Side-chain substitutions in a minibinder against a DUF5880 domain-containing protein

A phenylalanine, its aromatic ring projecting from a strand, was the most distinctive residue of the site on this target, a DUF5880 domain-containing protein. The binder had 80 residues, and each candidate made one substitution in the parent, meaning the best design up to that point. All structures and outcomes here were computed, and none was verified by measurement.

Target sequence: MNKAILIREKFGDVVEIDLDISPHKNEIFKIVEGRQTFIGQWPDIDVVIMKPEDGKVKNENTLPPPFDTEDVYGKILLVRMDEHSEPQDFTLEEFKSFCLRHKRLPV

Starting binder sequence: MKQITPGIFIREEGNKLSVLVKNDGEKKEIILDQPPKGLSQKELKEMALRSVGELSDVATKKQRLAIKRVVFQFLIARNN

Predicted complex (target, then binder):
């Protein structure tokens, strides 16, 4: 199990969760409430970004660049993965720091 | 298709994933089908590595990591 970040549809609804990516548990499907699809990644922090394939509710949260212009429907799941596709912890503190860093760069 | 990292584009259509690498006038695309059911996490990772191998002649090291991650997640999603 590893720490991951779940961004729910309501603005500011960002939580840290424990995630097991074992295929037989199908936890990602349950968490995002649908078959997951890939939005993209931030390679500098090794974080992949997933959403449900057929999300119904617009997510009111804006992702850090370069995904800040994309409308996303449904819950968003952030998972850190190493070079071997092994999950690593990604904490809420780390995500907040990453968000602050990006906001300060354009200023 | 959407760009998930510079030079890497994907499209998911049902149980197929298209991955396109596009670099400096070179491009290569592969199309992946859903995996057999009941594969282990190790087996799914090995499938992802083989898929990356098909694009390794045009993909940079960074791009290969991105491809491996997206392919692995696609396979997990369909191995249920």
């Amino acid at each position: 199990m590893n720490k991951a970040i779940l961004i729910r549809e309501k603005f500011g609804d960002v939580v840290e969760i424990d995630l097991d990516i074992s295929p037989h548990k199908n936890e990602i499907f349950k968490i995002v409430e649908g078959r997951q699809t890939f939005i993209g990644q931030w390679p500098d922090i090794d974080v992949v970004i997933m959403k449900p394939e057929d999300g119904k509710v617009k997510n009111e949260n804006t992702l850090p660049p370069p995904f800040d212009t994309e409308d996303v429907y449904g819950k968003i799941l952030l998972v850190r993965m190493d070079e071997h596709s092994e999950p690593q912890d990604f904490t809420l503190e780390e995500f907040k720091s990453f968000c602050l860093r990006h906001k300060r760069l354009p200023v | 298709m959407k760009q998930i990292t510079p030079g890497i584009f994907i499209r998911e259509e049902g149980n197929k994933l298209s991955v396109l690498v596009k670099n400096d006038g070179e491009k290569k695309e592969i199309i992946l089908d859903q995996p057999p059911k009941g594969l282990s996490q190790k087996e799914l990772k090995e499938m992802a590595l083989r898929s990356v191998g098909e694009l390794s002649d045009v993909a940079t090291k960074k791009q290969r990591l991105a491809i491996k991650r997206v392919v692995f997640q696609f396979l997990i999603a369909r191995n249920n």

L39A, in a binder loop, was predicted to be neutral. Neither the starting design nor this candidate could be placed reliably on the target, so there were no contacts to compare.

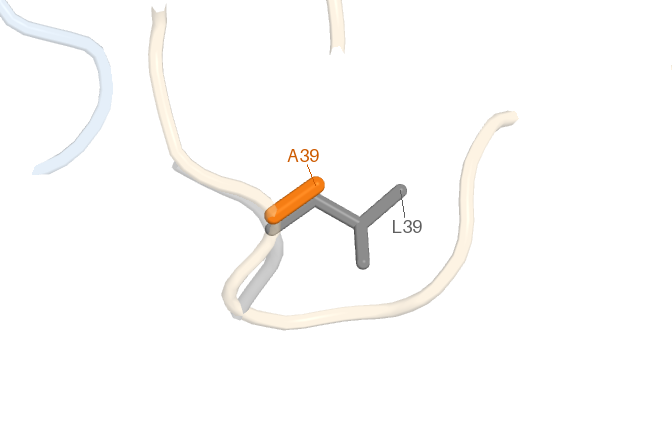
L39A, with the old side chain gray and the new one orange; target residues, blue in the close-ups, are too distant to appear here. Throughout, dashed lines are the polar contacts of just the one model drawn; the text counts only contacts that most of the models share.

R69Y, in the binder's second helix, gave a predicted loss. The binding position was uncertain with either residue, leaving the cost of exchanging a flexible cation for an aromatic ring unexplained.

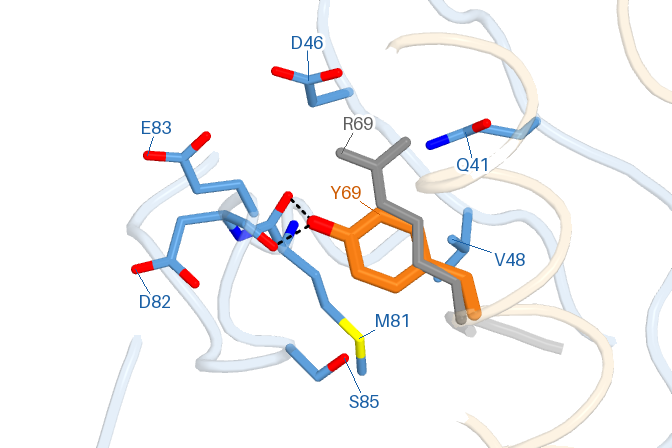
R69Y beside target Q41, D46, V48 and M81.

G14S, in a binder loop, made no appreciable predicted difference. Serine restricts the backbone more than glycine does, but the binder still lacked a dependable placement.

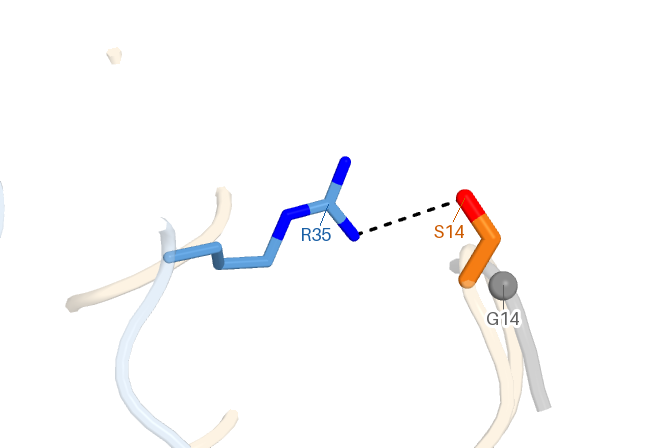
G14S near target R35.

R69K was predicted to be neutral, and the complex stayed unresolved. Since lysine was tolerated where tyrosine was not, this position may have preferred a long, positively charged side chain.

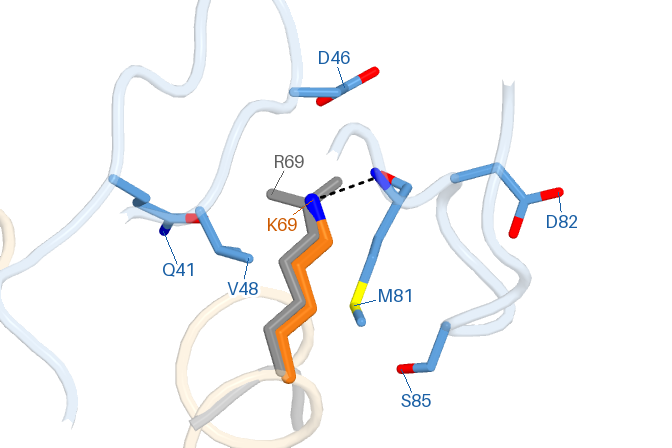
R69K with target Q41, D46, V48 and M81.

For R78M, near the end of the second helix, the predicted effect was negative. A positive charge was removed, but without a trustworthy arrangement of the two chains the loss could not be traced to a contact.

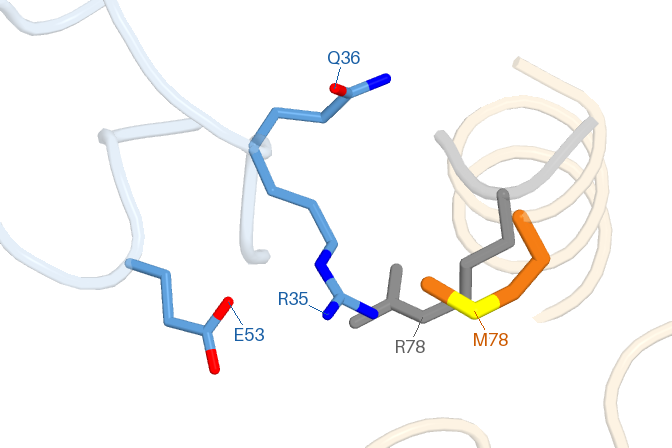
R78M alongside target R35, Q36 and E53.

L65E, in the second helix, brought a predicted gain and became the parent. The binder now took a defined position, with its E65 resting against target E83. Two acidic side chains would not ordinarily attract, so that contact did not readily explain the improvement.

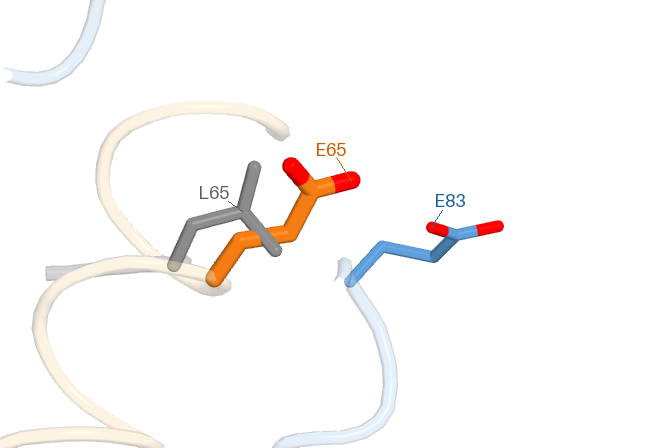
L65E next to target E83.

F72I, also in the second helix, was predicted to be neutral and was not kept. Phenylalanine had lain against target I21 and S85, whereas isoleucine only grazed S85. Binder Q73 and N80 lost contacts with target M81 and P23, respectively, perhaps offset by a new hydrogen bond from binder K2 to the backbone of target F38.

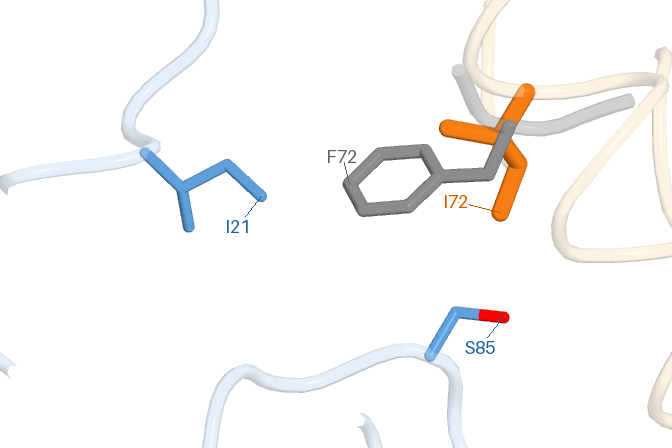
F72I with target I21 and S85.

I4L, in the binder's first strand, was predicted to be deleterious. Isoleucine had contacted target F38 and G40 while its backbone hydrogen-bonded to that of target Q41. Leucine touched G40 and Q41 but lost both the F38 contact and the backbone bond, despite some gains nearby. Isoleucine's branching close to the backbone favors strands and may have supported this pairing.

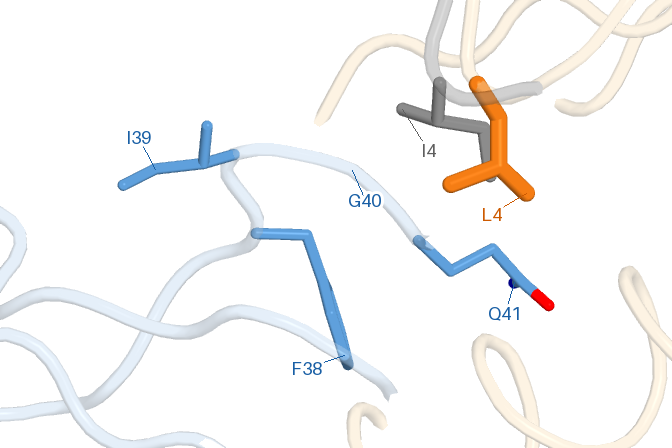
I4L beside target F38, I39, G40 and Q41.

With V70F, in the second helix, the candidate was predicted to bind more weakly. Valine had met only target F38; the ring reached G40 and Q41 as well, but binder A77 lost contact with target R35. The added bulk may have disturbed the seating of the helix.

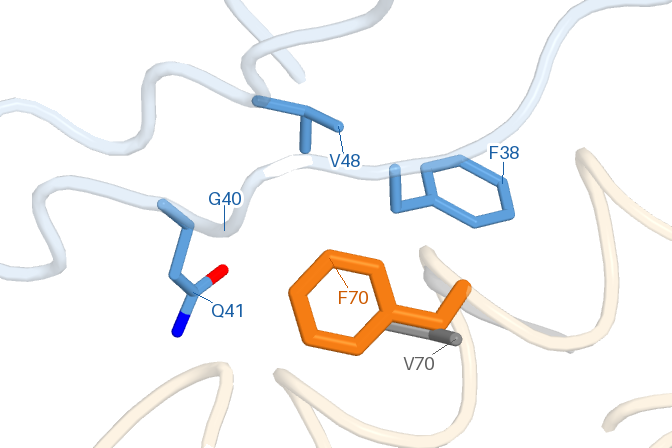
V70F among target F38, G40, Q41 and V48.

N79S, in the binder's terminal loop, was predicted to be beneficial and was carried forward with L65E. Both residues only brushed target P23, so any benefit was probably indirect. Binder T5 gained contact with target P43 and binder K45 with target S85, while binder K68 moved its hydrogen bond from the backbone of target E83 to that of H84.

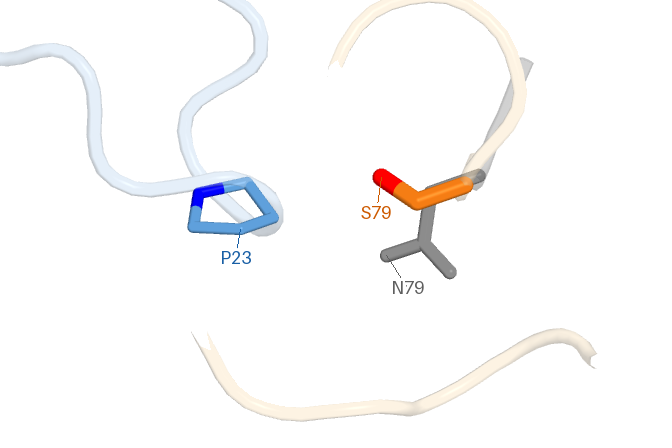
N79S near target P23.

K2Y, in the first strand, had a negative predicted effect. Lysine had lain against target I39, hydrogen-bonded to its backbone and formed a salt bridge with target E70. Tyrosine made only glancing contact with target F38 and E70, and an uncharged ring presumably could not replace those polar interactions.

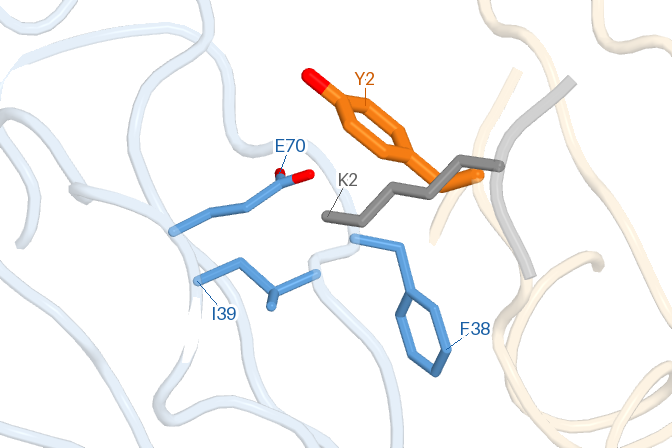
K2Y with target F38, I39 and E70.

I4G produced a large predicted loss. The parent's isoleucine had covered target G40 and paired with the backbone of target Q41; with glycine, the binder no longer had a reliable placement. Together with I4L, this suggested that the pairing needed a side chain well suited to a strand.

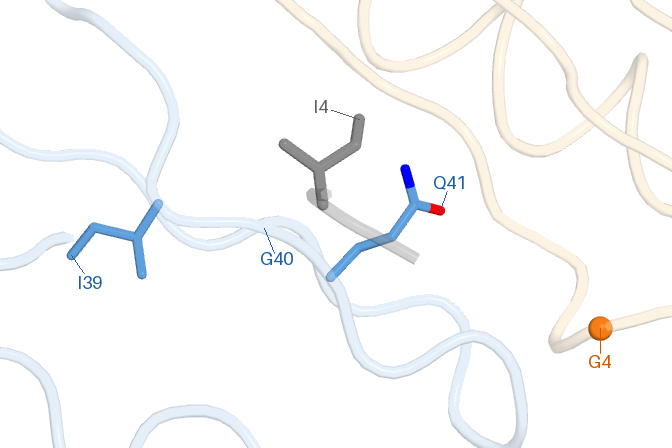
I4G, laid onto the parent's pose, beside target I39, G40 and Q41.

A77Y, in the second helix, was predicted to be strongly deleterious. Alanine had sat against target Q36, while tyrosine also reached F29 and R35 and hydrogen-bonded to the backbones of R35 and Q36. Among other shifts, binder Q73 lost contact with target M50. The ring may have gained peripheral contacts at the expense of the central fit.

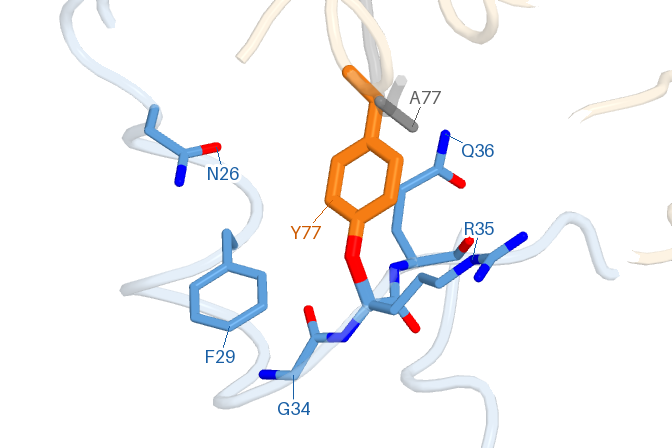
A77Y among target F29, R35 and Q36.

The K2W candidate was predicted to bind far more weakly. Tryptophan scarcely reached target I39, and lysine's hydrogen bond there and salt bridge to target E70 both disappeared. As with tyrosine, a bulky ring seemed a poor replacement for a flexible, charged chain.

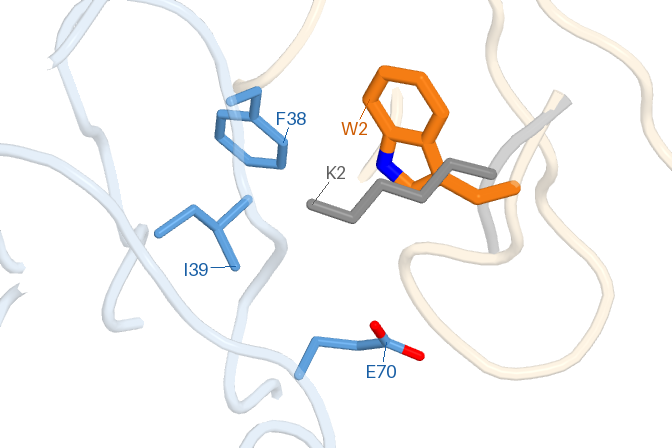
K2W near target F38, I39 and E70.

A66E, in the second helix, was predicted to be neutral, and the parent stayed. The backbone hydrogen bond to target Q41 survived, and glutamate added packing against target Q41 and P43. The position apparently had room for a longer side chain without rewarding it.

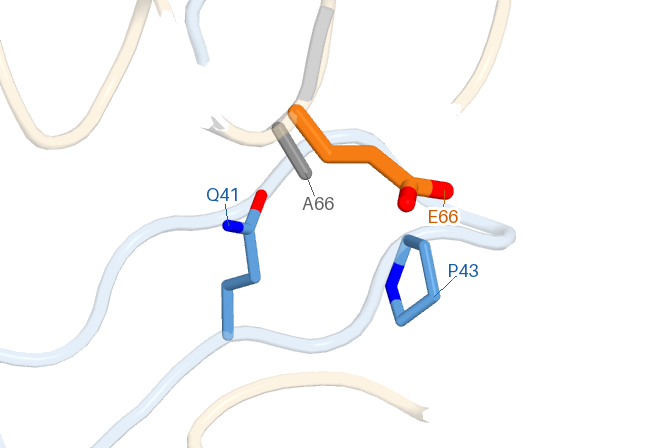
A66E next to target Q41 and P43.

For K45T, in the binder's first helix, the predicted effect was strongly negative. Lysine had contacted target S85 and formed a salt bridge with E86, whereas threonine only skimmed target H84. Losing both reach and charge beside this acidic loop was the likely cause.

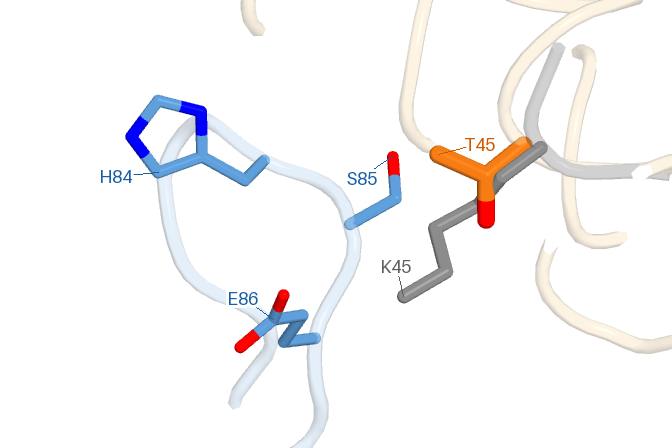
K45T alongside target H84, S85 and E86.

Q41K, in the same binder helix, gave a predicted loss. Both residues lay against target I21 and P23, so the local contacts did not explain it. Farther away, binder K45 and K68 rearranged their contacts and binder F72 parted from target M81, which may have contributed.

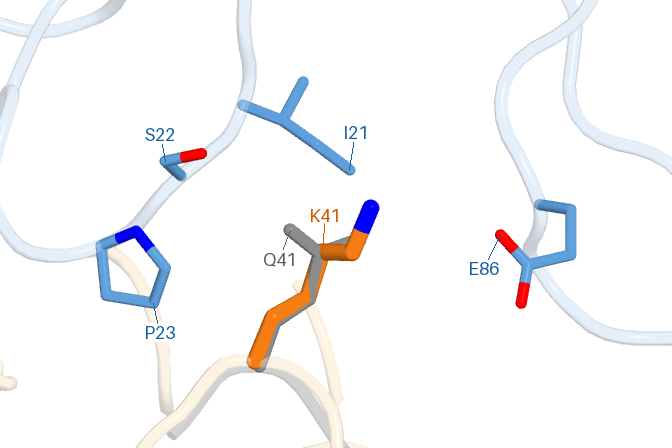
Binder Q41K with target I21, S22, P23 and E86.

L44A, also in the first helix, was predicted to weaken binding greatly. Leucine had rested on target P23, and alanine kept no consistent contact with the target. The nonpolar proline ring probably needed a longer hydrophobic partner to cover it.

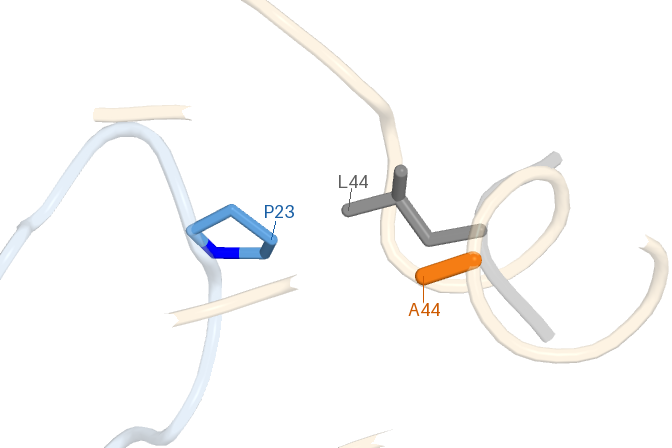
L44A beside target P23.

Q73L, in the second helix, gave a large predicted gain and became the parent. Glutamine had contacted target F38, M50 and M81; leucine kept these and added V48. It likely suited this hydrophobic patch because it avoided burying a polar amide. Binder K68, I76 and R78 also gained contacts with target S85, I21 and Q36, respectively, while binder Q41 drew away from target P23 and binder K45 from target S85.

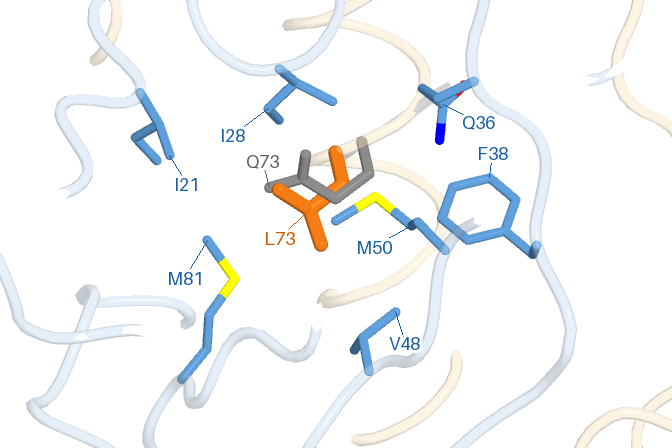
Q73L among target F38, V48, M50 and M81.

The best design overall was L65E+Q73L+N79S, which was predicted to bind far more tightly than the start and had a confidently modelled interface.

Final binder sequence: MKQITPGIFIREEGNKLSVLVKNDGEKKEIILDQPPKGLSQKELKEMALRSVGELSDVATKKQREAIKRVVFLFLIARSN

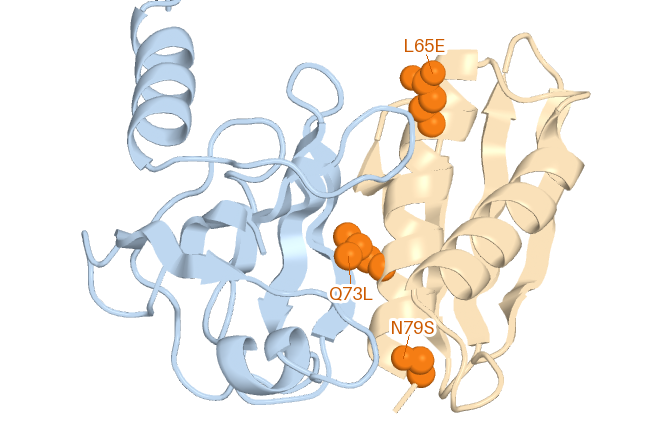
The whole final complex, with the target pale blue, the binder pale orange and the side chains of L65E+Q73L+N79S as orange spheres.

The predictions favored a binder that covered the target's hydrophobic patch of F38, V48, M50 and M81 with closely fitting nonpolar side chains. Binder L73 lay at its center, with I10, V70 and F74 also meeting target F38. Beside that patch, the predictions favored isoleucine at binder position 4, where the backbone paired with target Q41, and leucine at position 44 against target P23.

Around this core, they favored long, positively charged binder residues: K2 at the backbone of target F38 and I39, K45 opposite target E86, and R69 opposite target D46. Lysine was tolerated at position 69, though only tested before the binder had a defined placement. Binder E65, S79 and Q41 were each preferred to the one alternative compared, for less clear reasons.

The changes to avoid, on these predictions, were aromatic rings at binder positions 2, 69, 70 and 77, shorter side chains at 4, 44 and 45, leucine at 4 and methionine at 78. Additional contacts alone did not ensure a predicted gain: valine at 70 and alanine at 77 were favored over larger residues that touched more of the target.